# Editing a nanobody against an RlpA-like beta-barrel protein

The target is an RlpA-like protein double-psi beta-barrel domain-containing protein from Streptomyces.

Target sequence: MRASRRWKTTVCGVIAVTGIALGTGTAHAVPIGQTMNGKMTYYNDRGYGACGTPIDATSQDLVAVSASYWTSPNPNNDPLCAGIEVQVSYNGRTITVPVKDKCPSCAPTHIDLSQAAFRKLVPAGTDMVPNVTWKFVR

Starting nanobody, numbered sequentially from its first residue: QVQLVETGGGLVQPGGSLKLSCAASGSISNFRRVGWYRQAPGKQRELVATMLRSGATMSEDSVKGRFTISRDNAKNTVYLQMNSLKPEDTAVYYCNADRRLGGGADYWGQGTQVTVSS

In silico complex, binder last:
């Protein structure tokens, strides 16, 4: 009889509905832990970043990520600003840097590192890497 | 508010050259970066070349050595010199300027068509 299947389905149904609802909701969730492959560039500005804090991309490790991940009307309050980081590997090195800024012109897989962070991975003379492996981490 | 207007697109034979211009309605000297993107039919918009406020430039490997981005801050104009054009360069070319004031904003031009065909 299907009593054991029906019992397991009832318990799993609650969990599956929660998981399915998360998957059918908005695309506002940052894809934590998902491996991304894309372009890596740098910038070297100073001023207030999208998270509302002062930044200096010449000396501080940080990243700007595509505007497509930013969901709050006030970017200072965006979940990206609440301890989310980017882990990126290149040239046998891995760094993890906080999200502090928005890149309006970046495709979703394109990350824009501070110059300071970029130079930990990429020697002078190269200013853009066409494809790196990276992910959002918490 | 800054408006960007691209000019200089057209039809050119393979191996030919074009120079695109992007006239800005205001100062571009303080923009975090200015750049050129392109979109071929059925493809996503892709970065072609960009220039930081410092003057450092970056370009896609497929155009490196053939395309040169430059700007003239006195004229509020960004240029893309395109040499040795190939059919694969056929696309609408867009100018972008990225300003980081407050929550971050960028500006896009309407695009200019570049067609490379024999």
């Amino acid at each position: 009889m299907r009593a054991s299947r029906r019992w397991k389905t009832t318990v799993c149904g609650v969990i599956a509905v929660t998981g399915i609802a998360l998957g059918t909701g908005t695309a506002h969730a940052v894809p934590i832990g998902q491996t991304m492959n894309g372009k890596m560039t740098y910038y070297n500005d100073r001023g207030y970043g999208a998270c509302g804090t002062p930044i200096d991309a010449t000396s501080q490790d940080l990243v700007a990520v595509s505007a497509s991940y930013w969901t709050s009307p006030n970017p200072n309050n965006d979940p990206l600003c609440a301890g989310i980081e980017v882990q990126v590997s290149y040239n046998g090195r891995t760094i993890t840097v906080p999200v502090k800024d928005k890149c309006p012109s970046c495709a979703p897989t394109h990350i824009d590192l501070s110059q300071a962070a970029f130079r930990k991975l990429v020697p002078a003379g190269t200013d853009m890497v066409p494809n790196v492996t990276w992910k959002f981490v918490r | 508010q800054v408006q960007l207007v691209e000019t200089g697109g057209g039809l050119v034979q393979p191996g030919g050259s074009l120079k695109l211009s992007c006239a800005a309605s205001g100062s571009i000297s303080n923009f975090r970066r200015v750049g050129w993107y392109r979109q071929a039919p059925g493809k996503q918009r892709e970065l072609v070349a960009t220039m930081l406020r410092s003057g450092a430039t970056m370009s896609e490997d497929s155009v490196k050595g053939r395309f040169t981005i430059s700007r003239d801050n006195a004229k509020n104009t960004v240029y893309l010199q395109m040499n040795s054009l190939k059919p694969e360069d056929t696309a609408v070319y867009y100018c972008n300027a990225d300003r980081r004031l407050g929550g971050g904003a960028d500006y896009w031009g309407q695009g200019t068509q570049v067609t490379v065909s024999s």

Every structure and binding effect described here is inferred by computation; none has been observed in an experiment.

## Serine in place of Asn96

What does serine in place of Asn96, at the start of CDR3, do to the starting design? It brings a predicted loss, so asparagine stays. In the model, Asn96 only grazes the target's Ser105, and the mutant settles into no binding arrangement that can be trusted. So slight a contact doesn't explain the result.

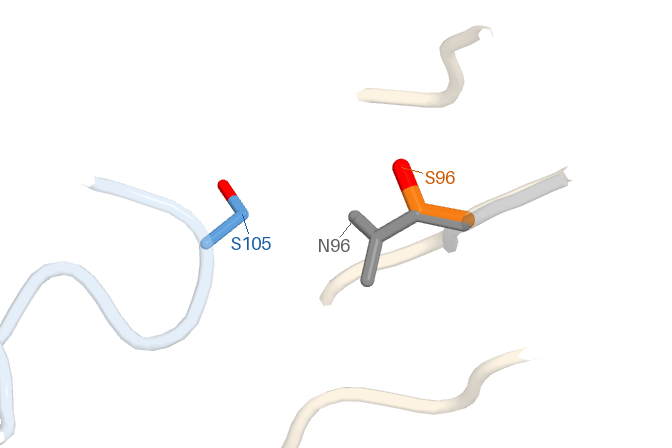
Serine in place of Asn96, near the target's Ser105, with the old side chain in gray, the new one in orange and the target in blue. Throughout, dashed lines are the polar contacts of just the one model drawn; the text counts only contacts that most of the models share.

## Tyrosine in place of Arg53

How does tyrosine fare in place of Arg53 in CDR2? The mutant scores far below the parent sequence, and arginine is kept. Arg53 forms a salt bridge with the target's Asp45. Tyrosine is large and aromatic but carries no positive charge, which probably costs the design that pairing. No reliable pose emerges to show what tyrosine does instead.

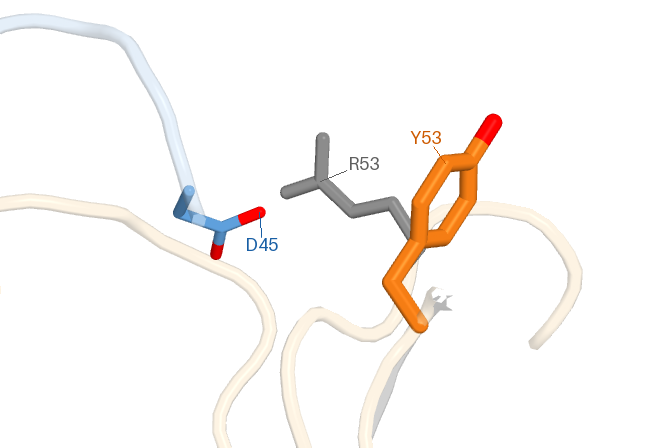
Tyrosine in place of Arg53, laid onto the parent's pose, with the target's Asp45.

## Leucine in place of Arg32

Can leucine stand in for Arg32 in CDR1? The prediction is a large loss, and the substitution is dropped. Arg32 lies against the target's Tyr43 and Asp45, pairs with the acidic Asp101 and hydrogen-bonds to the backbone of Lys102. Leucine can be greasy there, but it can't form a salt bridge or a side-chain hydrogen bond, a likely reason for the drop.

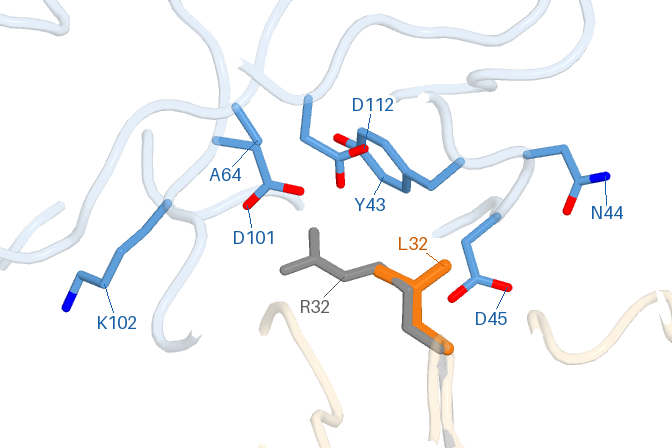
Leucine in place of Arg32, laid onto the parent's pose, with target residues including Tyr43, Asp45, Asp101 and Asp112.

## Histidine in place of Arg53

Back at position 53, what about histidine in place of the arginine? This mutant also scores below the parent sequence, though by less than the tyrosine one, and Arg53 remains. Histidine is mostly uncharged at neutral pH, so it is probably a weaker partner for the target's Asp45. Again the model offers no dependable pose.

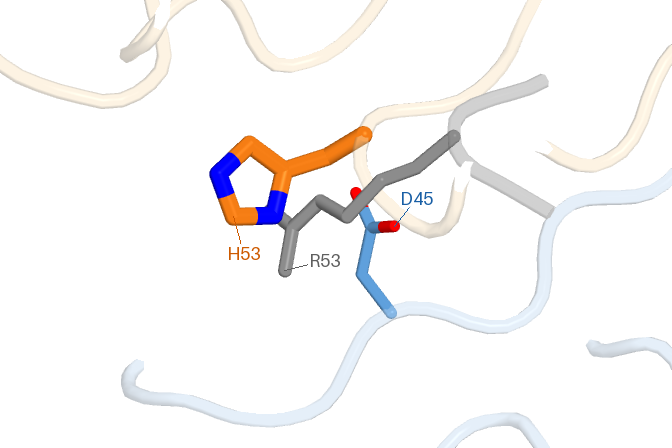
Histidine in place of Arg53, with the target's Asp45.

## Serine in place of Asp98

What follows from serine in place of Asp98 in CDR3? A large predicted loss, so the aspartate stays. Asp98 rests against the target's Pro104. Serine is smaller and uncharged, but contact with a proline doesn't obviously depend on charge, and the mutant has no trustworthy pose. The contacts leave the size of this loss unexplained.

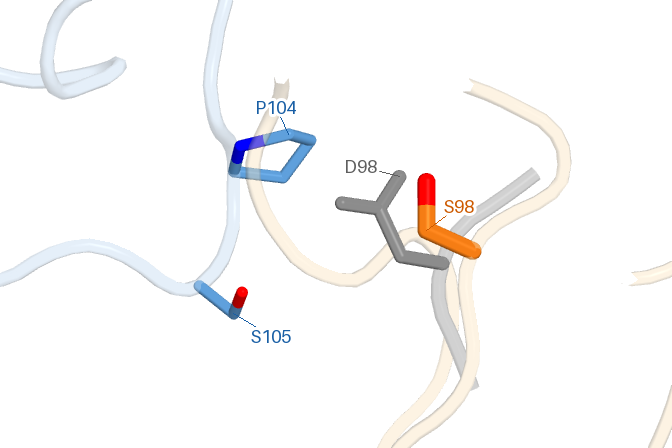
Serine in place of Asp98, laid onto the parent's pose, with the target's Pro104 and Ser105.

## Arginine in place of Leu52

Would arginine suit position 52 in CDR2, where the parent has leucine? It scores far below the parent, which keeps Leu52. The leucine sits against two aromatic target residues, Tyr42 and Tyr43. Arginine is longer and charged, and probably gives up some of that hydrophobic contact. The mutant's own pose is too uncertain to say where the new side chain goes.

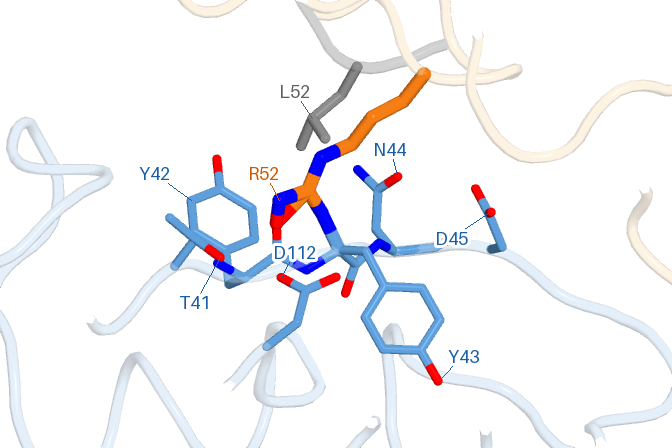
Arginine in place of Leu52, with target residues including Tyr42, Tyr43 and Asp45.

## Serine in place of Arg100

What happens with serine in place of Arg100 in CDR3? A predicted gain: Ser100 is carried forward into a new parent sequence. Arg100 had touched the target's Asp45, Arg46 and Asp101 and hydrogen-bonded to the backbone of Arg46; Ser100 merely brushes Pro104. Elsewhere, the binder's Arg32 gains a salt bridge with the target's Asp112 and Asp98 a hydrogen bond to Ser105, while Trp108 lets go of Ser105. One plausible reason for the gain is that a positive charge no longer sits beside the target's own Arg46.

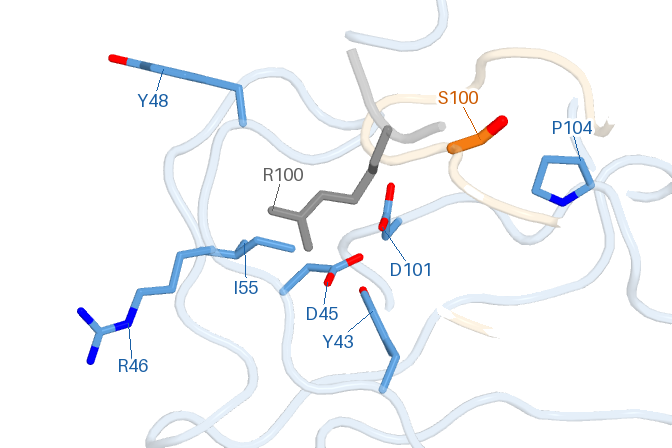
Serine in place of Arg100, with target residues including Asp45, Arg46, Asp101 and Pro104.

## Leucine in place of Ala105

Does a bigger side chain, leucine in place of Ala105, change matters late in CDR3? It does, as a predicted loss, and alanine is retained. Both residues make only marginal contact with the target's Pro104, so the added bulk buys nothing visible. Meanwhile the binder's Leu52 loses its contact with Tyr42, which may be part of the cost.

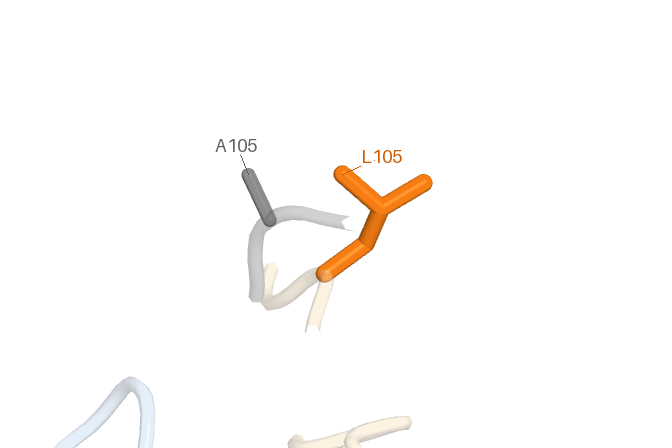
Leucine in place of Ala105, with the old binder laid onto the new pose and no target residue close enough to be drawn.

## Asparagine in place of Arg33

How does asparagine do in place of Arg33 in CDR1? It scores far below the parent sequence, so the arginine stays for now. In this parent, Arg33 forms a salt bridge with the target's Asp112. Asparagine is polar but shorter and neutral, so it can't replace that bridge. Since Arg32 also pairs with Asp112, the lost charge may not be the whole story, and no confident pose fills the gap.

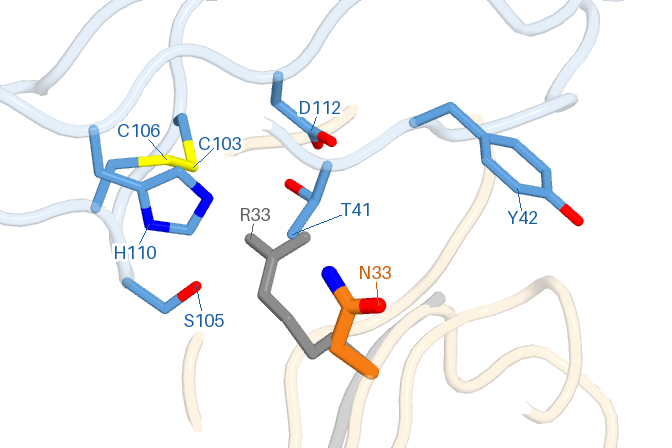
Asparagine in place of Arg33, laid onto the parent's pose, with target residues including Tyr42, His110 and Asp112.

## Methionine in place of Arg33

And methionine in place of the same Arg33? Here the prediction is a gain, and Met33 joins Ser100 in the parent sequence. The salt bridge with the target's Asp112 goes, but Met33 now lies against His110. Around it, the binder's Leu101 picks up contacts with Tyr43 and Arg46, while Leu52 loses Tyr42. Asparagine gives up the same charge and fares badly, so the likelier advantage is methionine's longer, hydrophobic side chain.

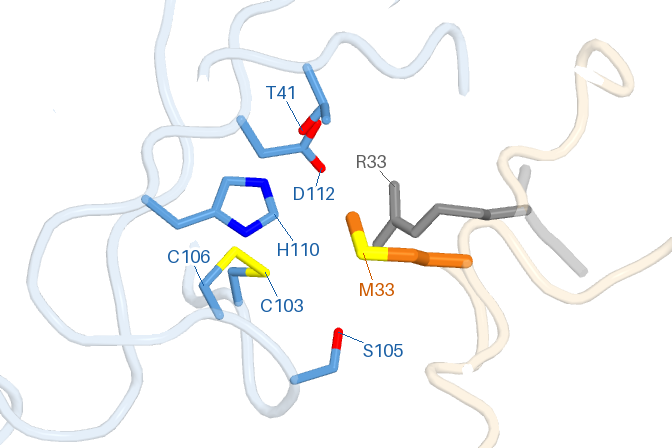
Methionine in place of Arg33, with target residues including His110 and Asp112.

## Lysine in place of Thr50

What does lysine do in place of Thr50 in CDR2? It causes a large predicted loss, and threonine stays. Thr50 hydrogen-bonds to the target's Lys39. A lysine here would bring a second positive charge towards the first, and that repulsion is a likely reason the model no longer finds a convincing pose.

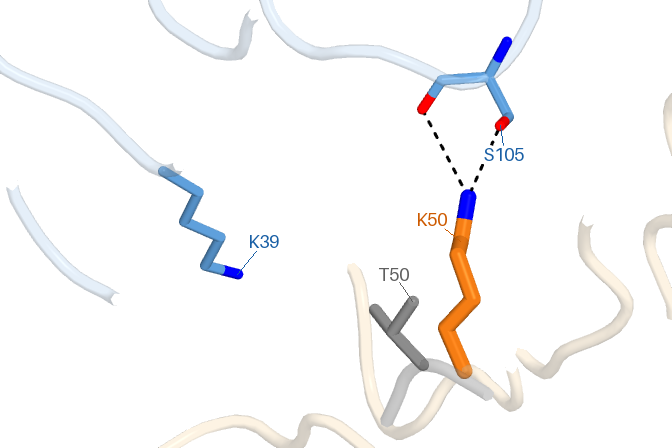
Lysine in place of Thr50, with the target's Lys39 and Ser105.

## Serine in place of Leu101

Can serine take over from Leu101 in CDR3? The mutant scores far below the parent sequence, which holds on to its leucine. Leu101 touches a broad patch of the target: Tyr43, Asp45, Arg46, Gly47, Tyr48 and Ile55. Serine is small and polar, so it probably can't cover that patch, and no pose can be relied on.

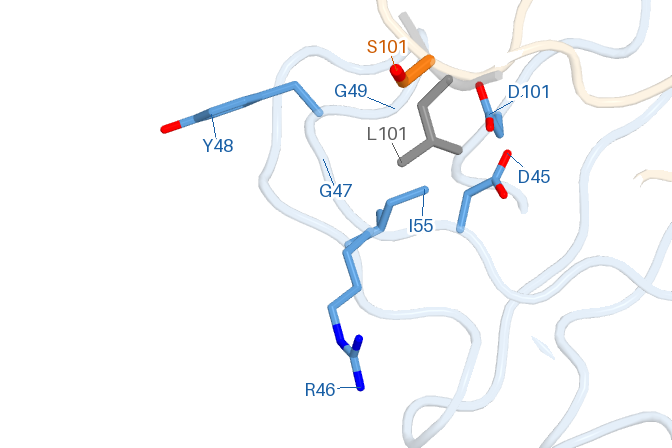
Serine in place of Leu101, with target residues including Arg46, Gly47, Tyr48 and Ile55.

## Serine in place of Asp106

What comes of serine in place of Asp106, near the end of CDR3? A predicted gain, and Ser106 enters the parent sequence alongside Ser100 and Met33. Asp106 had rested against the target's Pro104; Ser106 has only light contact with Pro104 and Ser105. On contacts alone this looks like a step down, so they don't explain the improvement.

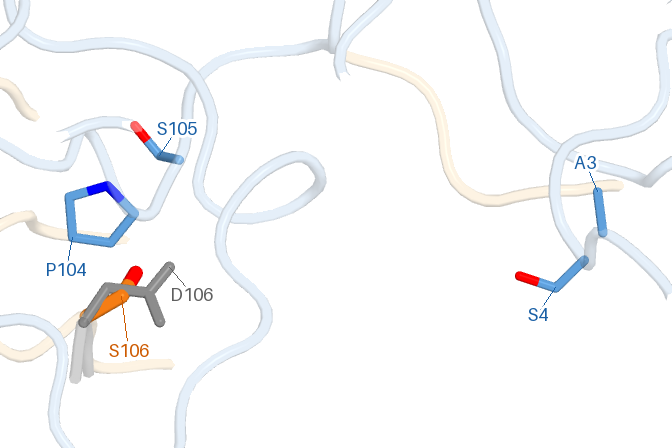
Serine in place of Asp106, with target residues including Pro104 and Ser105.

## Serine in place of Gly102

Does serine in place of Gly102 in CDR3 shift the prediction? Hardly: it scores level with the parent sequence, which keeps its glycine. Gly102 lightly touches the target's Tyr48, Gly49, Ala50 and Asp101. With serine, residue 102 gains a backbone-to-backbone hydrogen bond with Tyr48, but the binder's Thr50 loses its contact with Met128. The two changes may roughly cancel.

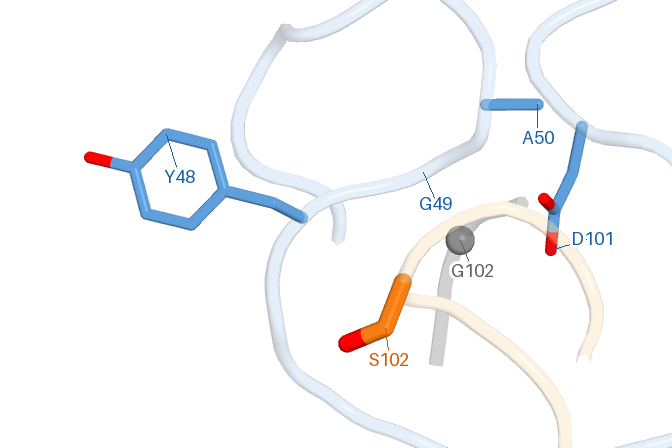
Serine in place of Gly102, with the target's Tyr48, Gly49, Ala50 and Asp101.

## Lysine in place of Arg53

Position 53 again: what if lysine replaces the arginine? The predicted binding is essentially unchanged, and Arg53 is kept. Lysine forms the same salt bridge with the target's Asp45. Set beside the losses with tyrosine and histidine, this suggests that a full positive charge matters more here than the exact side chain.

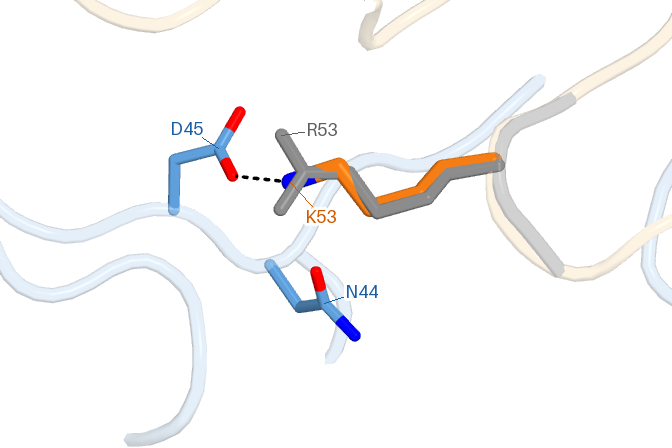
Lysine in place of Arg53, with the old binder laid onto the new pose and the target's Asn44 and Asp45.

## Glycine in place of Ser54

What does glycine do in place of Ser54 in CDR2? The result is a large predicted loss, and serine stays. Ser54 hydrogen-bonds to the target's Asp127. Glycine has no side chain with which to make that bond, the likeliest reason visible in the contacts, though the mutant's pose is itself unsettled.

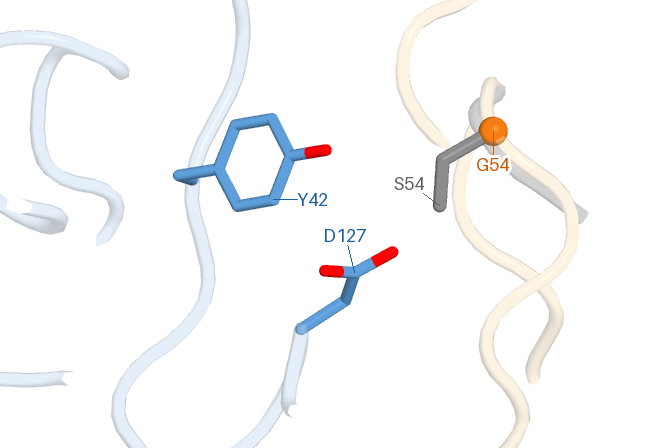
Glycine in place of Ser54, laid onto the parent's pose, with the target's Tyr42 and Asp127.

## The best design

The best design carries three substitutions, Met33, Ser100 and Ser106, and is predicted to bind far better than the starting nanobody.

Final sequence: QVQLVETGGGLVQPGGSLKLSCAASGSISNFRMVGWYRQAPGKQRELVATMLRSGATMSEDSVKGRFTISRDNAKNTVYLQMNSLKPEDTAVYYCNADRSLGGGASYWGQGTQVTVSS

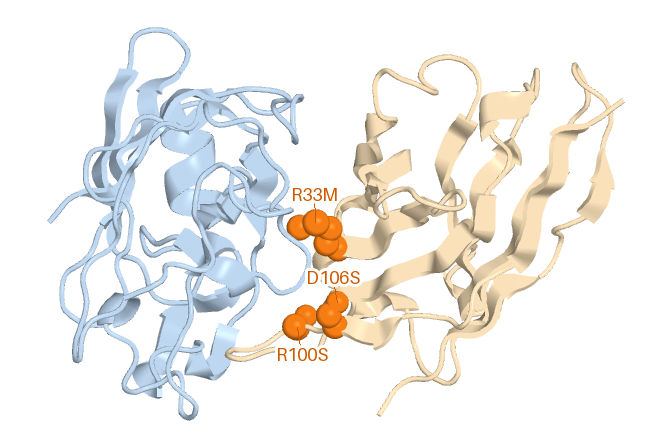
The whole final complex, with the target in pale blue, the binder in pale orange and the changed side chains as orange spheres.

## What this target wants from a binder

The predictions favor positive charge opposite the target's acidic residues. Arg32 pairs with Asp101 and Asp112 in the final model, and leucine fails to replace it. Position 53 accepts arginine or lysine facing Asp45, but not tyrosine or histidine. More charge isn't always better: serine beats arginine at position 100, beside the target's Arg46, and lysine does badly at position 50, facing Lys39.

Hydrophobic side chains suit positions 52 and 101, where arginine and serine respectively bring large predicted losses. Position 33 favors methionine, near His110, over both arginine and asparagine.

Small hydroxyl side chains serve at positions 50 and 54, where they reach Lys39 and Asp127. Asp98 is worth keeping; in the final model it hydrogen-bonds to Ser105. Alanine is preferred to leucine at position 105, and position 102 tolerates glycine or serine.

Some preferences remain without a clear cause, notably asparagine at 96 and serine at 106. Most positions were tested with a single replacement, so these are leads to test, not rules.